Interviewer: The target is a PemK-like, MazF-like toxin of a type II toxin-antitoxin system from Lachnospiraceae.

Target sequence: MVSQGEIIKVEGIKNHLLVVSRDIINENEVCIVIPLSNNFSESVTHIKNSFSKDLLITEQLRYIDLNTRFYKKLGTLPLNEMQNIIDVIQGLFDIL

Starting nanobody: QVQLQESGGGSVQAGGSLRLSCVASGSDFSAIDMDWYRQAPGKQRELVAGIRTGGRAFYGDFVKGRFTISRDNAKNTVYLQMDSLKPEDTAVYYCAANAKLSNGWYEEYWGHGTQVTVSS

This is the structural model for those sequences.
Amino acid sequence: MVSQGEIIKVEGIKNHLLVVSRDIINENEVCIVIPLSNNFSESVTHIKNSFSKDLLITEQLRYIDLNTRFYKKLGTLPLNEMQNIIDVIQGLFDIL
Amino acid sequence: QVQLQESGGGSVQAGGSLRLSCVASGSDFSAIDMDWYRQAPGKQRELVAGIRTGGRAFYGDFVKGRFTISRDNAKNTVYLQMDSLKPEDTAVYYCAANAKLSNGWYEEYWGHGTQVTVSS
Repeated sequence: MVSQGEIIKVEGIKNHLLVVSRDIINENEVCIVIPLSNNFSESVTHIKNSFSKDLLITEQLRYIDLNTRFYKKLGTLPLNEMQNIIDVIQGLFDIL
Repeated sequence: QVQLQESGGGSVQAGGSLRLSCVASGSDFSAIDMDWYRQAPGKQRELVAGIRTGGRAFYGDFVKGRFTISRDNAKNTVYLQMDSLKPEDTAVYYCAANAKLSNGWYEEYWGHGTQVTVSS
């Protein structure tokens, strides 16, 4: 099982991934992630993190079924970073 | 600071079975993901099997169906049951642990390896 705030490497996926889904979802060995990438410039939605020089691309949300894929955990972001990241992601879905 | 000790390797005839064990110490074993890797001379190290803290097991394509990974959290031990062994399974088998450090990063720890030799 993965936890919210964990950075993982999943077999067959190039980028390192940040788990943004809550553990109520993650306990079924599934998760929602965003990638770490060096292909983008820093912006309101392309943000820094404490574990890599690559940026978190918050708009590239992806569902992953971990039941069928080997993965490794690499690290866990501090809670204050996770709060900011989730705030940015929530902003993507704001209704005016 | 995880220490890993493999055992159970040896020589067997093709079609035989072996059970590898790896005892872990120095951390909360129930919070550690465990893997088995193997390396034959002149080849790259490859994943054999892994088991996550929730009990989910993974296998390399070449060993699925013949090998079974399991864990006993009370004994701080991971096992690899190896059945229907083939000469191409001959390799040094390594136990690996993926444990979280106090800074939030995960680090990989390795055993010293145990030799498995399968004769035709």

Designer: All structures and effects here are computed predictions, and real binding may differ.

Interviewer: Numbering sequentially along each chain, what does p.Asp35Glu/p.Gly104Ala do to the nanobody?

Designer: It is predicted to weaken binding greatly. In the baseline, Asp35 in CDR1 rests against target Phe70, and Gly104 in CDR3 forms a backbone hydrogen bond with target Thr76. Both mutations add bulk, but the variant has no reliable placement, and either could be responsible.

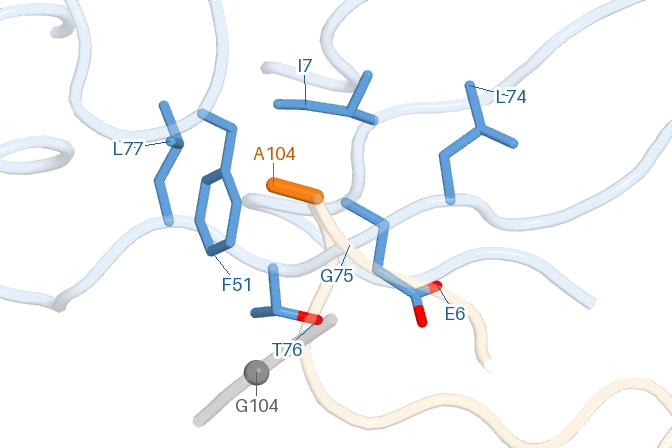
Binder p.Gly104Ala is overlaid on the earlier pose near target Phe51, Gly75 and Thr76, with the old residue gray, the new orange and the target blue. In every panel, a dashed line is a polar contact in that particular model; the text follows the consensus of the predictions, so the two can differ.

Interviewer: What about p.Arg52Asp in CDR2?

Designer: It underperforms badly in silico, with no dependable pose. Arg52 lies against target Phe70 and Tyr71 and hydrogen-bonds to the Tyr71 backbone. Short, negative aspartate probably cannot replace that reach or hydrogen donation.

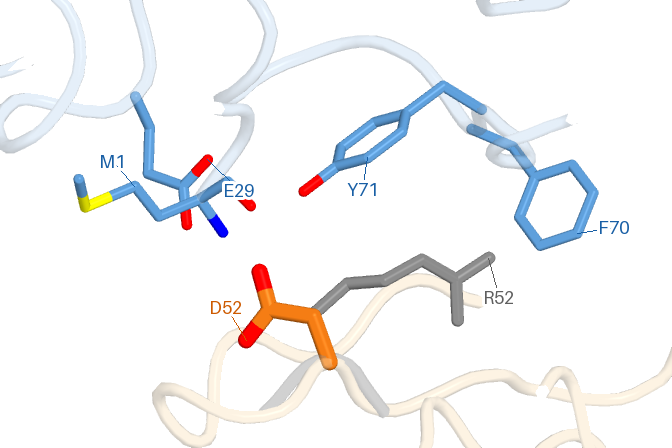
Binder p.Arg52Asp is overlaid on the earlier pose beside target Phe70 and Tyr71.

Interviewer: How does p.Asp35Tyr/p.Gly104His fare?

Designer: Predicted binding is far weaker, and the docking is uncertain. The new rings could crowd the contacts with target Phe70 and Thr76, though their effects cannot be separated.

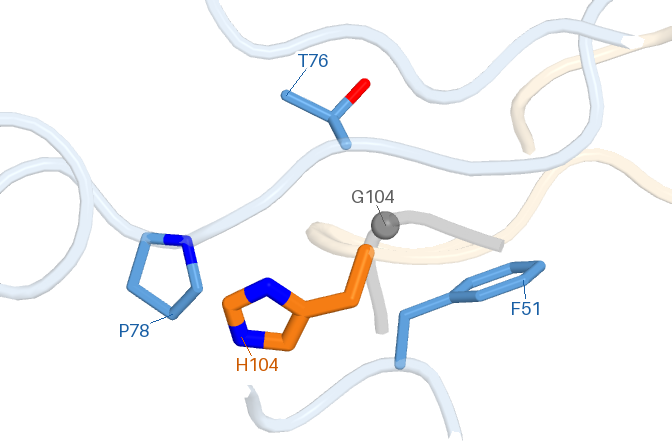
Binder p.Gly104His appears with target Phe51, Thr76 and Pro78.

Interviewer: And p.Arg52Asp/p.Asn103Tyr?

Designer: This is expected to be a much weaker binder, again without a settled pose. Asn103 in CDR3 has no persistent target contact. Since p.Arg52Asp is already damaging alone, we learn only that the tyrosine does not rescue it.

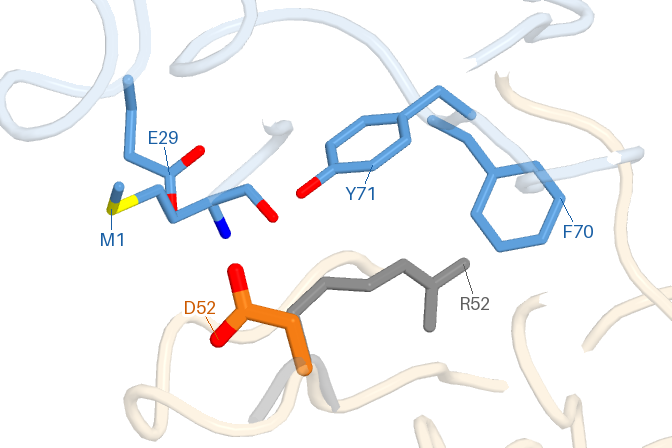
Binder p.Arg52Asp is superimposed on the earlier pose near target Glu29, Phe70 and Tyr71.

Interviewer: What happens with p.Tyr106Leu in CDR3?

Designer: It is expected to hurt severely. Tyr106 hydrogen-bonds to target Glu6, lies along the target strand from Lys73 to Gly75, and pairs backbones with Leu74. Leucine leaves no trustworthy pose, perhaps because its branched, nonpolar side chain offers no hydrogen bond here.

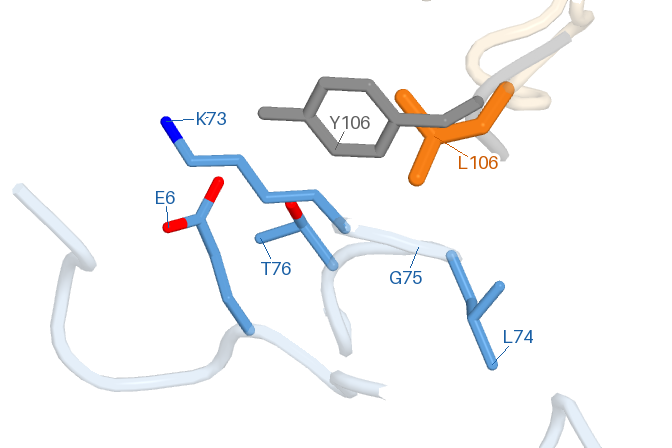
Binder p.Tyr106Leu is overlaid on the earlier pose by target Glu6, Lys73 and Leu74.

Interviewer: What does p.Arg52Gly do?

Designer: Predicted binding is much weaker, with the placement unresolved. Glycine removes the side chain that meets target Phe70 and Tyr71. It adds no negative charge, which suggests that losing arginine is itself costly.

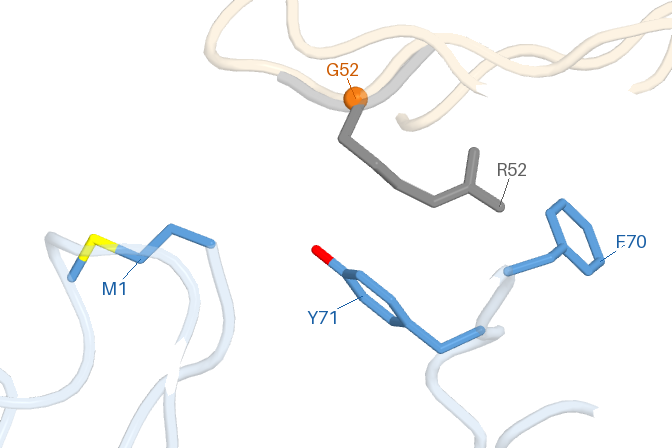
Binder p.Arg52Gly is set on the earlier pose beside target Phe70 and Tyr71.

Interviewer: And p.Asn98Ile in CDR3?

Designer: It underperforms in silico. Asn98 hydrogen-bonds to the backbone of target Lys73, whereas isoleucine simply leans on target Lys72. Binder Arg56 also loses its hydrogen bond to target Asn67. Nonpolar contact seems a poor substitute for an amide that satisfies the strand's backbone.

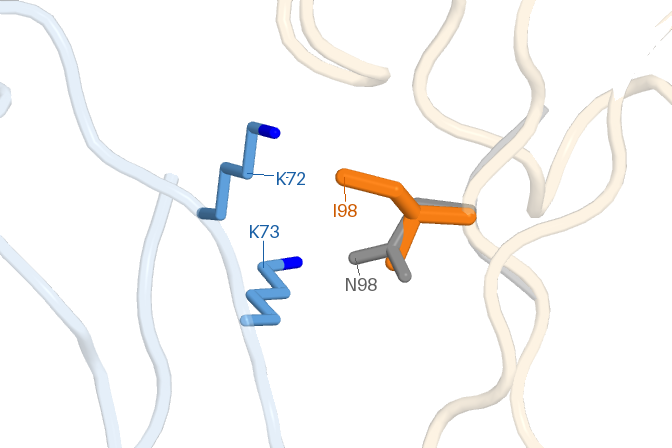
Binder p.Asn98Ile is shown with target Lys72 and Lys73.

Interviewer: How does p.Asn103Tyr do alone?

Designer: It is predicted to weaken binding sharply, and no convincing pose emerges. Asn103 has no stable contact to lose, so the contacts do not explain this. An effect on loop shape is one possibility.

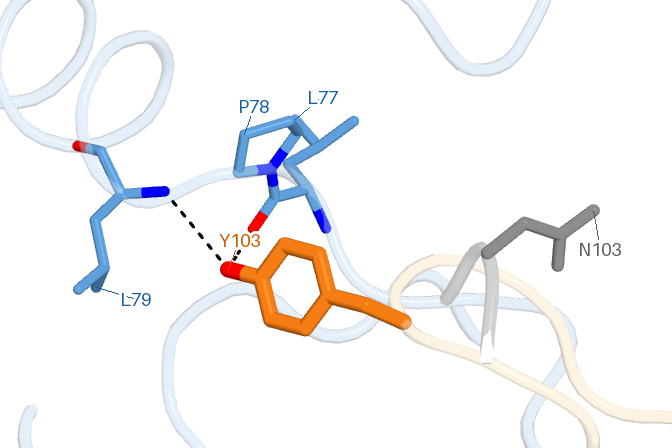
Binder p.Asn103Tyr appears near target Leu77, Pro78 and Leu79.

Interviewer: What about p.Lys100Arg/p.Trp105Arg, both in CDR3?

Designer: The pair outperforms in silico and becomes the baseline. Lys100 hydrogen-bonds to target Thr76, which Arg100 only grazes. Like tryptophan, Arg105 sits against target Phe51 in a loop, but it adds a hydrogen bond to that residue's backbone. Arginine's long stem and polar tip may suit both jobs, though neither mutation is tested alone.

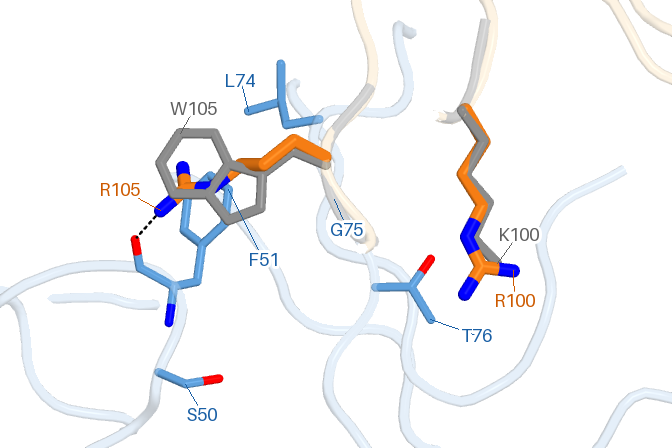
Binder p.Lys100Arg/p.Trp105Arg is shown with target Phe51, Leu74 and Thr76.

Interviewer: On that baseline, what does p.Arg52Phe do?

Designer: It is expected to hurt greatly, and the pose becomes unreliable. A ring could in principle meet target Phe70 and Tyr71, but it cannot hydrogen-bond to the Tyr71 backbone as arginine does. Bulk alone appears insufficient.

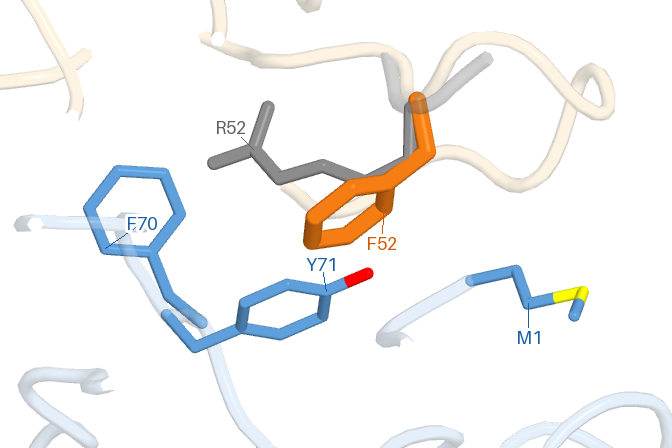
Binder p.Arg52Phe is overlaid on the earlier pose next to target Phe70 and Tyr71.

Interviewer: And p.Gly104Thr/p.Arg105Leu?

Designer: Predicted binding is weaker. Thr104 keeps the backbone bond to target Thr76, so that bond does not require glycine. Leu105 loses the hydrogen bond to target Phe51 and only brushes Phe51, Leu74 and Gly75. Binder Arg100 gains a salt bridge to target Glu6, and binder Tyr106 settles against Glu6, apparently without compensating. Either mutation may contribute.

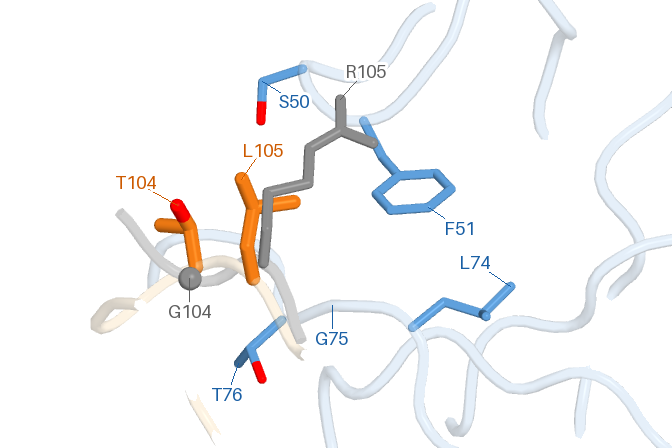
Binder p.Gly104Thr/p.Arg105Leu is shown among target Phe51, Leu74, Gly75 and Thr76.

Interviewer: How does p.Asp35Asn/p.Asn98Ser fare?

Designer: It underperforms by a wide margin in silico. Asn35 still meets target Phe70, but the shorter Ser98 loses the backbone bond to target Lys73 and hardly reaches it. Binder Arg52 gains a hydrogen bond to target Tyr71 but leaves Phe70, while binder Phe58 leaves Tyr71. The aromatic patch seems disturbed, though the blame cannot be divided.

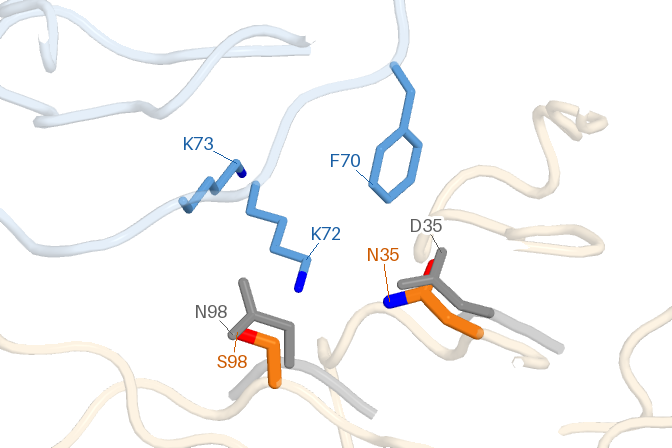
Binder p.Asp35Asn/p.Asn98Ser appears with target Phe70, Lys72 and Lys73.

Interviewer: What happens with p.Tyr106Asn?

Designer: It is predicted to strengthen binding, and joins both new arginines in the baseline. Asn106 keeps the contacts with target Lys73 and Leu74, including the backbone pairing, and trades tyrosine's hydrogen bond to target Glu6 for one to the Gly75 backbone. Binder Arg100 now lies against Glu6 and forms a salt bridge. A small polar residue may satisfy the strand while leaving arginine room. Leucine lacks that polarity, although its trial has Lys100 and Trp105 in place.

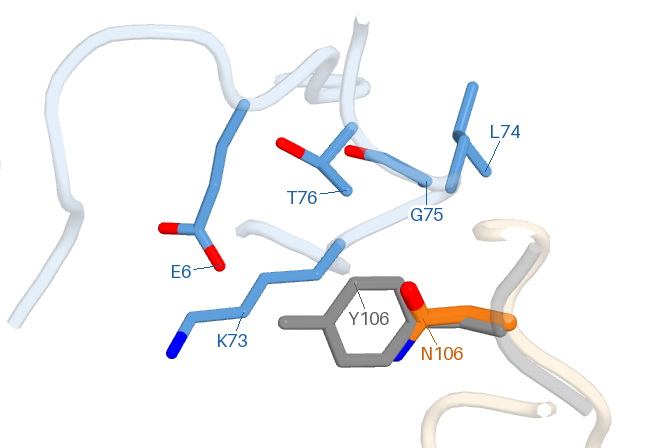
Binder p.Tyr106Asn is shown with target Glu6, Lys73, Leu74 and Gly75.

Interviewer: And p.Glu108Arg in CDR3?

Designer: This is expected to be a far weaker binder, with no credible docking. Glu108 rests against target Lys72 and forms a salt bridge with it. Reversing the charge probably turns attraction into repulsion.

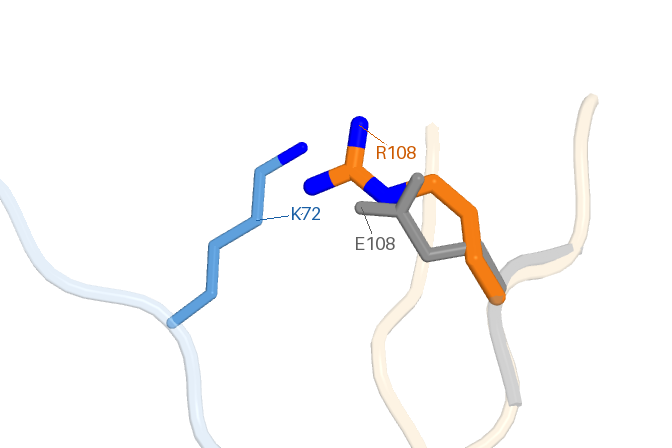
Binder p.Glu108Arg is overlaid on the earlier pose beside target Lys72.

Interviewer: What about p.Arg52Leu/p.Thr53Leu in CDR2?

Designer: Predicted binding is drastically weaker, and the placement is uncertain. Thr53 only skims target Lys73, while Arg52 engages target Phe70 and Tyr71. Losing arginine could be enough, given the other substitutions there, but Leu53 may also matter.

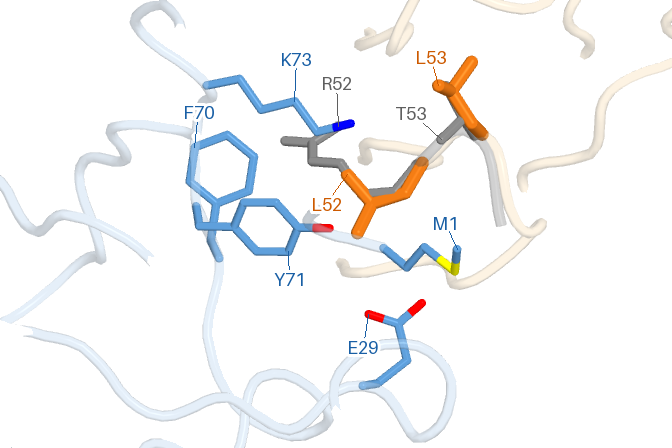
Binder p.Arg52Leu/p.Thr53Leu is superimposed on the earlier pose near target Phe70, Tyr71 and Lys73.

Interviewer: And p.Thr53Phe/p.Arg105Leu?

Designer: It is expected to hurt considerably. Phe53 gives up the light touch on target Lys73 and finds no lasting partner. Leu105 stays against target Phe51 without the backbone hydrogen bond. Binder Arg52 loses contact with target Phe70, and binder Arg100 shifts its packing from target Glu6 to Gly75. Both Leu105 variants suggest that the lost bond matters, but neither isolates it.

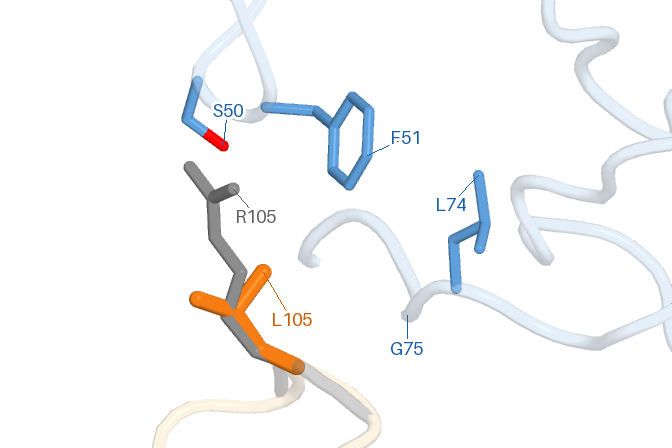
Binder p.Arg105Leu appears with target Ser50, Phe51, Leu74 and Gly75.

Interviewer: Which design is best overall?

Designer: The one carrying p.Lys100Arg/p.Trp105Arg/p.Tyr106Asn. It far outperforms the starting nanobody in silico, with a confidently predicted interface.

Final sequence: QVQLQESGGGSVQAGGSLRLSCVASGSDFSAIDMDWYRQAPGKQRELVAGIRTGGRAFYGDFVKGRFTISRDNAKNTVYLQMDSLKPEDTAVYYCAANARLSNGRNEEYWGHGTQVTVSS

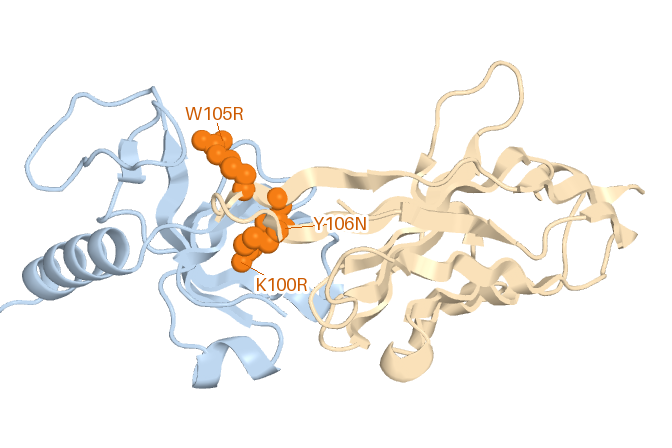
The final complex shows the target in pale blue and the binder in pale orange, with the side chains changed by p.Lys100Arg/p.Trp105Arg/p.Tyr106Asn as orange spheres.

Interviewer: What does this target want from a binder?

Designer: The predictions favor covering target Phe70 and Tyr71 while hydrogen-bonding along the adjoining strand. On the binder, Arg52 appears central, combining aromatic contact with a backbone bond. Asp35, Leu47 and Phe58 surround it on that patch, and Arg56 reaches target Asn67 and Glu29.

Along the strand, they favor binder amides at 98 and 106 for the backbone of target Lys73 and Gly75, with backbone pairing from binder 106 and 104 to target Leu74 and Thr76. Charges should be complementary: binder Glu108 meets target Lys72, which binder Tyr37 also hydrogen-bonds, and binder Arg100 meets target Glu6. At target Phe51, the favored design supplies both packing and a hydrogen bond through binder Arg105.

They argue against replacing binder Arg52, reversing the charge at 108, putting branched nonpolar residues at 98 or 106, or placing tyrosine at 103. Changes at binder 35, 53 and 104 also warrant caution, although they appear only in paired mutations.